# Minibinder mutations against a C-type lysozyme inhibitor domain-containing protein

The target is a C-type lysozyme inhibitor domain-containing protein from Erythrobacteraceae.

Target sequence: MTLIGCSSDPVEDNSTANESSPANEIPKKFHGVFDNSEAGCSFRYSDGRLTIYKDSIVFYESAGDVTGDVVREGDNRIQVSLNMQGEGDTWTDYRSYELSEDGQKLTIKTEDYEFEKIRCP

Starting binder sequence: VNEEIDEEALERYLSKTFSLRELKVLLEIVIHLLDRGPGRKTMRYLRIIFKVIKRVIKEKEEQQ

Predicted starting complex, target first:
């Protein structure tokens, strides 16, 4: 017995498309809370905490809004220009952020120095 | 009036006053202060201090 005319198109899952953030937004993989240690991550008032959003980065004593385009350098590194505010002042800062392959370590580079942080749960 | 840090004087002071181990501790303290995201004036001073401490550490390591 032959069944003819059953057109079963498999539903393609379009979730495999590469999602890209808008050029002026920090990619989702960088979003989250980072700190210097697991103890810092668990401490409500940790002064090593850094929080990355799509359009801003928050430090203990300051915060910066993304300005202009986020420069992507491969899959795991970006350069960001920030309009900073803190302690009653404003300025512009430039930072490079790099994720480890597993996304659990963040390297932050400035002109003169760098930090390494872990992702908080 | 210029309120800039005298980097040469700071370098000589650090080199004469602190051991390599002590300078590394001072560097970690400065890194911690930078990491807090302080304001513009504080950041500028800390960047200079960081640069000078790193330089003295490098020189002491090369002289071992």
């Amino acid at each position: 017995m032959t069944l003819i005319g059953c057109s079963s198109d498999p539903v393609e899952d379009n979730s495999t498309a590469n999602e890209s953030s808008p050029a002026n937004e920090i990619p989702k993989k960088f979003h989250g809370v980072f700190d210097n240690s697991e103890a810092g991550c668990s401490f409500r008032y940790s002064d090593g905490r850094l929080t990355i959003y799509k359009d801003s980065i928050v430090f203990y004593e300051s915060a910066g809004d993304v300005t202009g385009d986020v420069v992507r350098e491969g899959d795991n590194r970006i350069q960001v220009s920030l309009n900073m505010q803190g302690e009653g002042d404003t300025w512009t800062d430039y930072r490079s952020y790099e994720l480890s392959e597993d996304g659990q370590k963040l390297t932050i580079k400035t002109e003169d120095y760098e930090f390494e942080k872990i992702r908080c749960p | 009036v210029n309120e800039e840090i005298d980097e040469e004087a700071l370098e000589r002071y650090l080199s004469k006053t602190f051991s390599l181990r002590e300078l590394k501790v001072l560097l970690e303290i400065v890194i911690h202060l930078l990491d807090r995201g302080p304001g513009r004036k504080t950041m500028r001073y800390l960047r200079i201090i960081f640069k000078v401490i790193k330089r003295v550490i490098k020189e002491k390591e090369e002289q071992q």

All structures and binding changes here come from a model's assessment of each predicted interface, and none has been measured.

## 1. Glu28 to Arg, Asp35 to Leu, Arg40 to Pro

The first mutant changes the binder's Glu28 to Arg, Asp35 to Leu and Arg40 to Pro, and the modelled interface improves. In helix 2, Asp35 trades a hydrogen bond to target Asn36 and a salt bridge to target Lys117 for leucine's nonpolar contact with target Ile108, Tyr113 and Phe115. Arg28 grazes Phe115, where glutamate had no steady partner. At the start of helix 3, Pro40 still rests against target Asp89 and Trp91 but lacks arginine's salt bridge to Asp89.

Binder Ile31 also gains contact with target Tyr113, and binder His32 with target Asn36 and Asp47. Better coverage of the hydrophobic patch may explain the gain, though no single mutation can be credited. This mutant becomes the template, the best design so far, on which the next is built and judged.

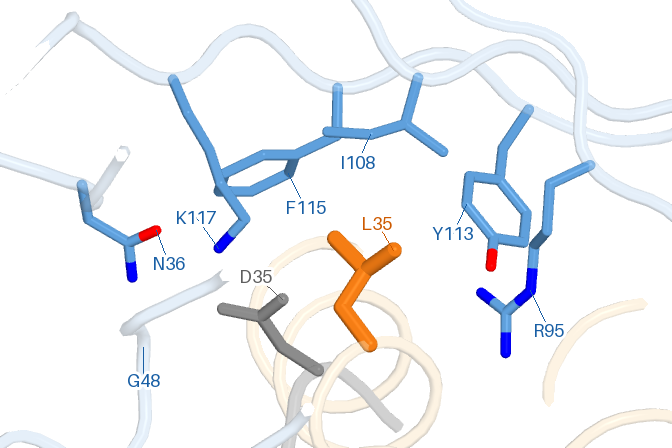
Asp35 to Leu, with the old side chain in gray, the new one in orange and target residues, including Ile108, Tyr113 and Phe115, in blue. These views use one predicted model apiece and draw its polar contacts as dashes; the text goes by what most predictions agree on, which may be fewer bonds.

## 2. His32 to Lys

With His32 changed to Lys in helix 2, predicted affinity rises. Histidine hydrogen-bonds to target Asn36 and Asp47, whereas lysine gives up those bonds and lies against target Phe115. Binder Arg28 also settles more firmly on that ring. A flexible chain of methylenes can cover an aromatic surface, which seems to be worth more here than the polar contacts. Lys32 joins the template.

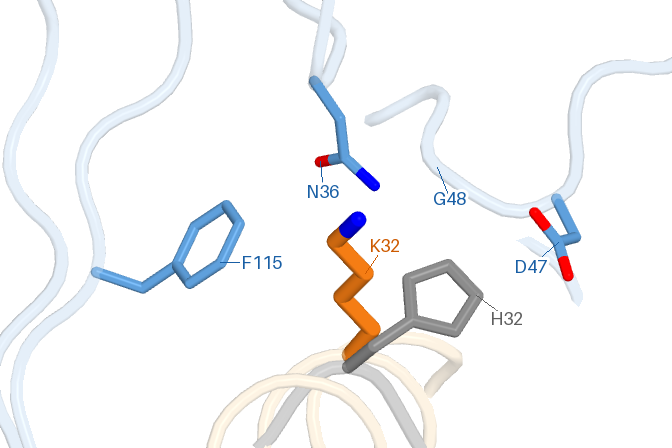
His32 to Lys, with target Asn36, Asp47 and Phe115.

## 3. Phe50 to Leu

Changing Phe50 to Leu in helix 3 gives a mutant that outperforms the template in silico. Both side chains touch target Asp112 and Tyr113, but binder Lys54 now hydrogen-bonds to the backbone of Asp112. The smaller leucine may let the helix sit better against this part of the target while preserving nonpolar contact. Leu50 is carried forward.

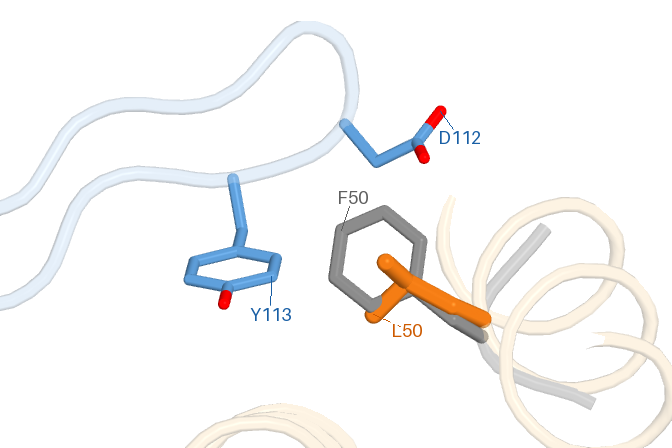
Phe50 to Leu, beside target Asp112 and Tyr113.

## 4. Leu34 to Phe, Arg36 to Tyr, Lys54 to Ile

This mutant combines Leu34 to Phe, Arg36 to Tyr and Lys54 to Ile, and predicted affinity falls sharply. The model cannot place the binder reliably, so only the old contacts offer clues. Binder Arg36, at the end of helix 2, forms salt bridges with target Asp47 and Glu61, which uncharged tyrosine cannot replace. Isoleucine cannot supply Lys54's side-chain hydrogen bond, and phenylalanine may be too bulky where Leu34 meets target Tyr113. Any of these could be responsible, and the template stays as it is.

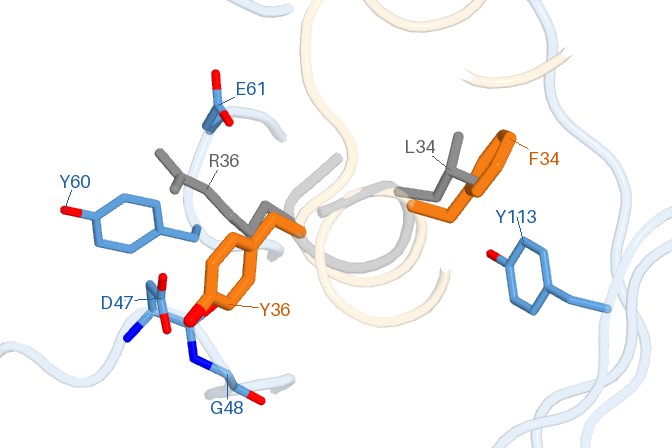
Arg36 to Tyr and Leu34 to Phe, overlaid on the template's pose with target Asp47, Tyr60, Glu61 and Tyr113.

## 5. Ile31 to Phe, Lys32 to Phe, Leu34 to Phe, Pro38 to Asn

When Ile31, Lys32 and Leu34 each change to Phe and Pro38 to Asn, the modelled interface deteriorates severely, leaving no dependable binding mode. In the template, the three helix 2 residues cover target Tyr113 and Phe115, while Pro38 in the following loop only brushes target Glu61 and Trp91. Rigid rings may crowd a surface that aliphatic chains already fit, and losing proline may loosen the loop. The causes cannot be separated, and none of the mutations is kept.

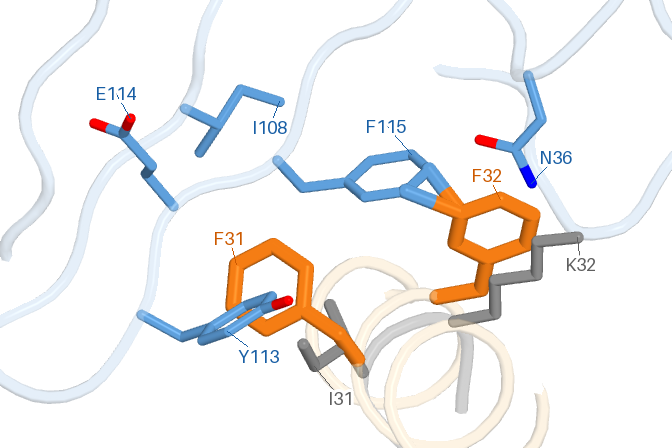
Ile31 to Phe and Lys32 to Phe, near target Ile108, Tyr113 and Phe115.

## 6. Leu27 to Lys

Mutating Leu27 to Lys leaves predicted affinity about the same. Neither side chain makes steady contact with the target from this helix 2 position, which probably explains why the added charge is tolerated. The template keeps Leu27.

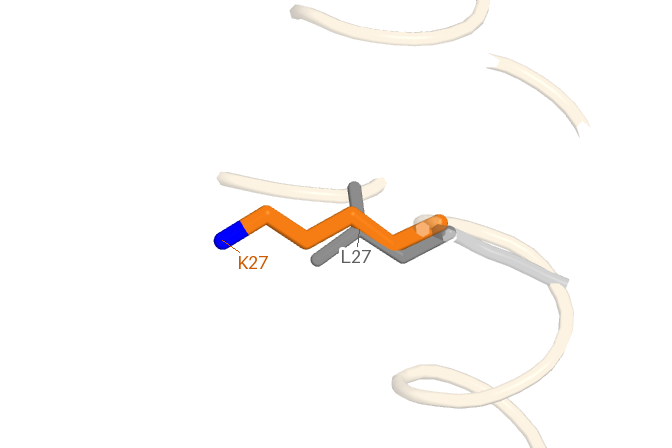
Leu27 to Lys, with no target residue near enough to be drawn.

## 7. Leu35 to Trp

With Leu35 changed to Trp, the mutant underperforms badly in silico. In the template, leucine nestles among target Ile108, Tyr113, Phe115 and Lys117; with tryptophan, the placement of the whole binder becomes uncertain. The site accommodates the smaller aspartate of the starting design as well as leucine, so the likely problem is the bulk of the indole ring. Leu35 stays.

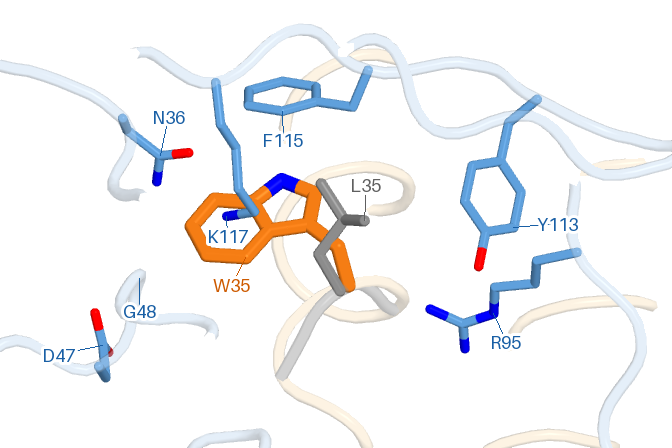
Leu35 to Trp, with target Arg95, Tyr113, Phe115 and Lys117.

## 8. Ile31 to Glu

Ile31 to Glu causes a steep fall in predicted affinity. Isoleucine lies against the rings of target Tyr113 and Phe115, and the glutamate mutant has no trustworthy docked structure. A carboxylate here would remove hydrophobic contact and be costly to strip of water, suggesting that the position needs a nonpolar side chain. The template retains Ile31.

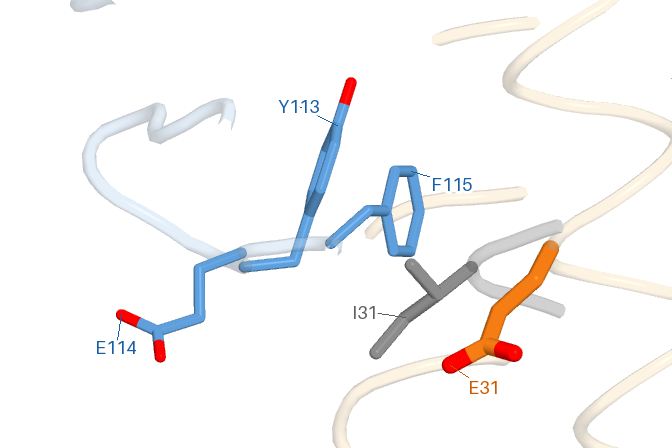
Ile31 to Glu, next to target Tyr113, Glu114 and Phe115.

## 9. Arg47 to Gln

After Arg47 is changed to Gln in helix 3, the modelled interface is about as good as before. Arginine's salt bridge to target Asp112 disappears, glutamine finds no steady partner, and binder Leu50 loses contact with target Tyr113. These contacts appear dispensable, perhaps in part because water competes well for an exposed ion pair. The mutation is not adopted.

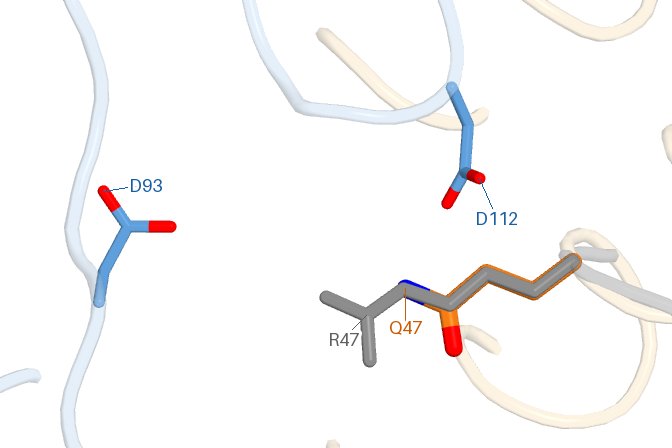
Arg47 to Gln, with target Asp93 and Asp112.

## 10. Arg36 to Lys, Gly37 to Val, Pro38 to His, Leu50 to Gly

Arg36 to Lys, Gly37 to Val, Pro38 to His and Leu50 to Gly together make the modelled interface deteriorate greatly, and the binder's position is unresolved. In the template, Arg36 and Gly37 make backbone hydrogen bonds along target Tyr60, Glu61 and Ser62. Replacing the neighboring glycine and proline could reshape this turn, and lysine keeps arginine's charge without its broad hydrogen-bonding group. Gly50 also removes the side chain that meets target Asp112 and Tyr113 and may weaken helix 3. The loss cannot be assigned to one mutation, and all are discarded.

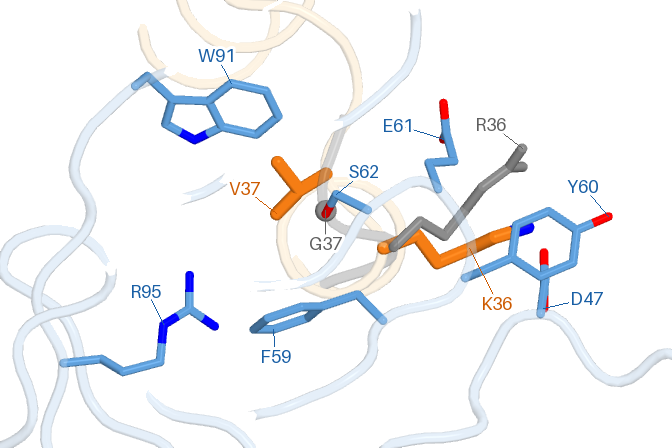
Arg36 to Lys and Gly37 to Val, overlaid on the template's pose with target Asp47, Phe59, Tyr60, Glu61 and Ser62.

## 11. Ile31 to Phe, Leu34 to Val, Arg47 to Asn

Predicted affinity drops far below the template's with Ile31 to Phe, Leu34 to Val and Arg47 to Asn. No reliable complex emerges. Mutant 9 tolerates losing the salt bridge from binder Arg47, so suspicion falls mainly on helix 2. Phe31 may crowd target Tyr113 and Phe115, while the shorter Val34 may fail to reach Tyr113. The template is unchanged.

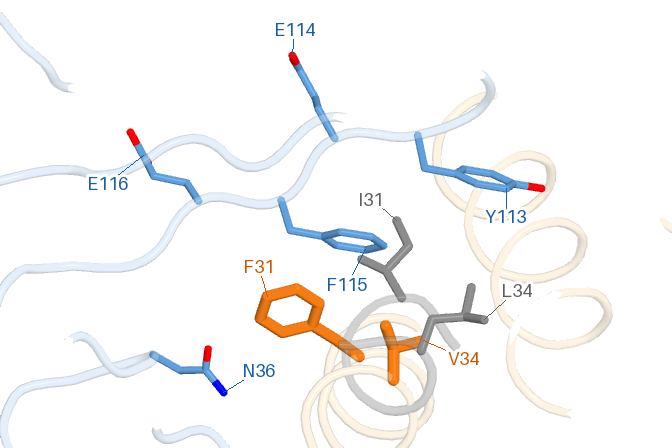
Ile31 to Phe and Leu34 to Val, with target Tyr113 and Phe115.

## 12. Gly37 to Val

On its own, Gly37 to Val underperforms the template in silico. Valine keeps this loop position's backbone hydrogen bond to target Ser62 and adds contact with target Phe59, but binder Arg36 loses its backbone bond to target Tyr60. Making room for a side chain probably disturbs the backbone pairing by more than the new contact repays. Gly37 remains.

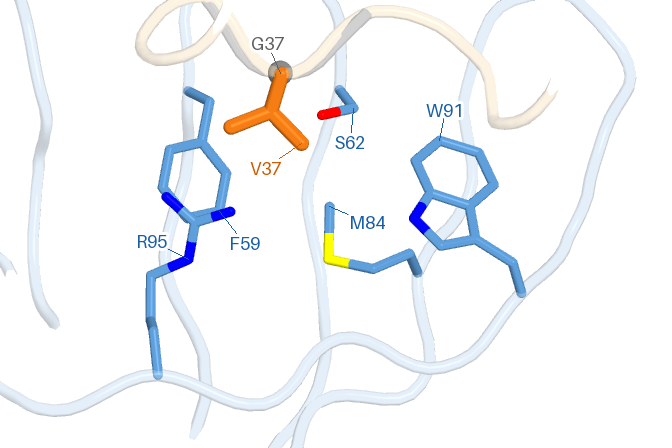
Gly37 to Val, among target Phe59, Ser62, Met84 and Trp91.

## 13. Glu4 to Pro, Gly39 to Arg, Arg47 to Lys, Ile48 to Ser

With Glu4 to Pro, Gly39 to Arg, Arg47 to Lys and Ile48 to Ser, the modelled interface improves. In the loop before helix 3, Gly39 only skims target Trp91, whereas Arg39 rests against target Asp89. Lys47 preserves the salt bridge to target Asp112. Binder positions 4 and 48 have no steady target contact before or after. Arg39 is a plausible contributor, bringing new contact and positive charge to an acidic area, but it is not tested alone. All four mutations enter the template.

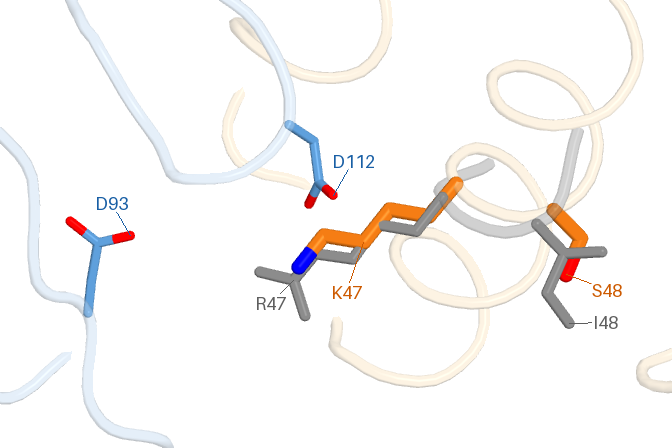
Arg47 to Lys and Ile48 to Ser, with target Asp93 and Asp112.

## 14. Lys32 to Met

Lys32 to Met makes no appreciable difference to predicted affinity. Methionine lies against target Phe115 as lysine does. This suggests that the benefit over histidine in mutant 2 comes from a long, flexible side chain, with little need for the charge. The template keeps Lys32.

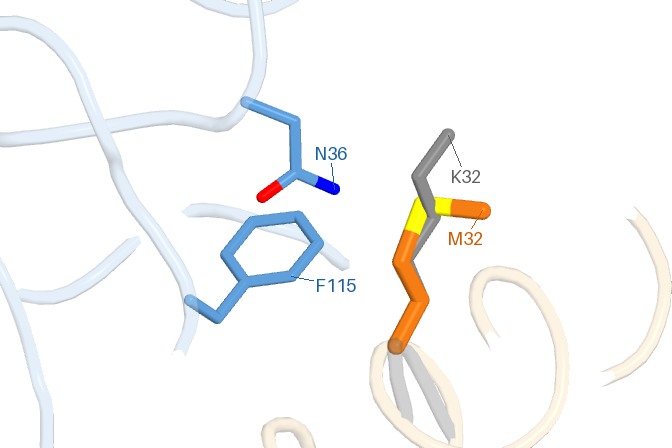
Lys32 to Met, beside target Asn36 and Phe115.

## 15. Ile31 to Ala, Arg36 to Lys, Arg39 to Asn

The mutant carrying Ile31 to Ala, Arg36 to Lys and Arg39 to Asn underperforms by a wide margin in silico, and how it would dock is unclear. Alanine removes most of the side chain covering target Tyr113 and Phe115. Lys36 may not reproduce arginine's bridging of target Asp47 and Glu61, and Asn39 may not reach target Asp89. With several regions altered at once, their shares of the loss are unknown. None of the mutations is retained.

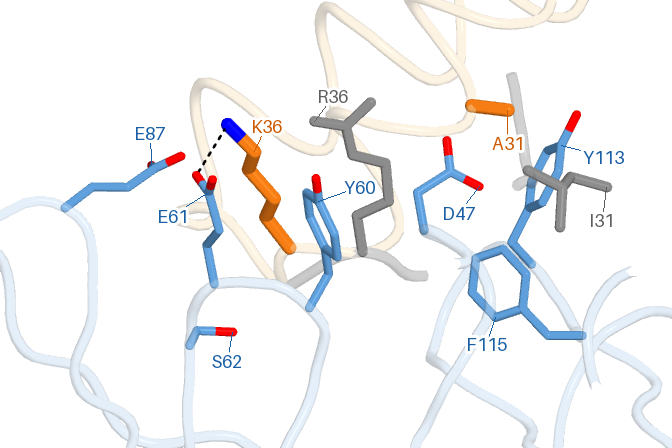
Arg36 to Lys and Ile31 to Ala, with target Asp47, Glu61, Tyr113 and Phe115.

## 16. Gly37 to Glu

When Gly37 is changed to Glu, predicted affinity falls. Glutamate keeps the backbone bond to target Ser62, touches target Phe59 and Met84, and forms a salt bridge with target Arg95, though it also approaches the like charge of target Asp93. Elsewhere, binder Leu35 gains contact with target Lys117, and the backbone of binder Arg39 bonds to target Glu87.

As with valine, however, binder Arg36 loses its backbone hydrogen bond to target Tyr60. The same loss with two chemically different side chains suggests that glycine is needed for the best fit of the turn. Gly37 is kept.

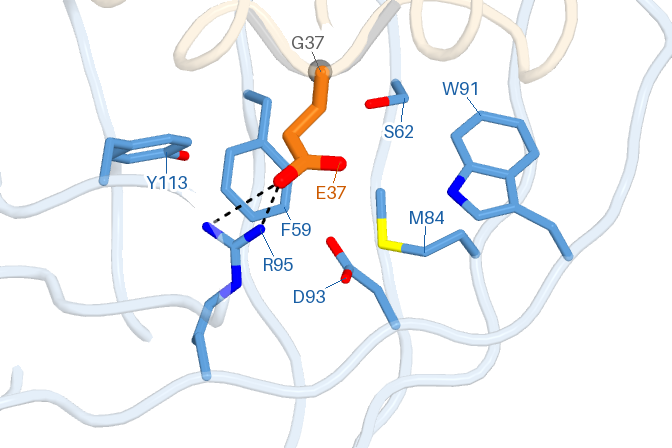
Gly37 to Glu, with target Phe59, Ser62, Met84, Asp93 and Arg95.

## What the target wants from a binder

The best design is mutant 13, which also carries the mutations of mutants 1, 2 and 3. It far outperforms the starting design in silico, and its interface is predicted with confidence.

Final binder sequence: VNEPIDEEALERYLSKTFSLRELKVLLRIVIKLLLRGPRPKTMRYLKSILKVIKRVIKEKEEQQ

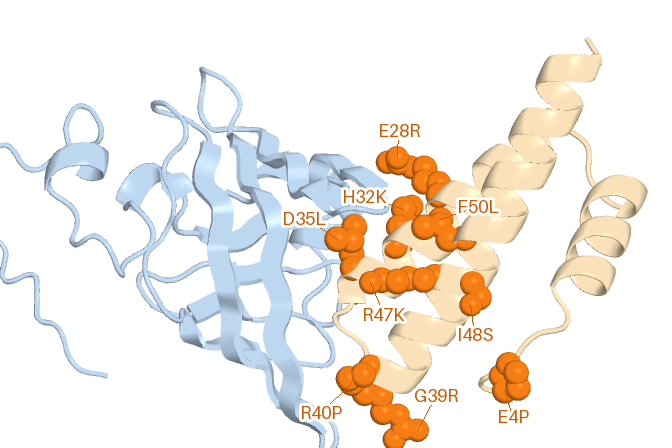
The final complex, with the target in pale blue, the binder in pale orange and side chains that differ from the start as orange spheres.

The predictions favor medium-sized aliphatic side chains over the target's Ile108, Tyr113 and Phe115 patch, supplied by binder Ile31, Leu34 and Leu35. Beside them, Arg28 and a flexible Lys or Met at 32 cover Phe115. In helix 3, leucine is preferred to phenylalanine at 50 and is accompanied by a hydrogen bond from Lys54 to the backbone of target Asp112. The salt bridge from binder position 47 appears optional.

At the end of helix 2, the favored arrangement has Arg36 bridging target Asp47 and Glu61, with Gly37 allowing backbone pairing along target Tyr60 to Ser62. Binder Arg39 and Pro40 then cover the area around target Asp89 and Trp91. Every mutant that replaces Leu34 or Arg36 fares much worse in the model, although each carries other mutations too.

The clearest things to avoid, according to the predictions, are a negative charge at binder position 31, a bulky ring at 35, and replacing Gly37, even with a side chain that adds contacts.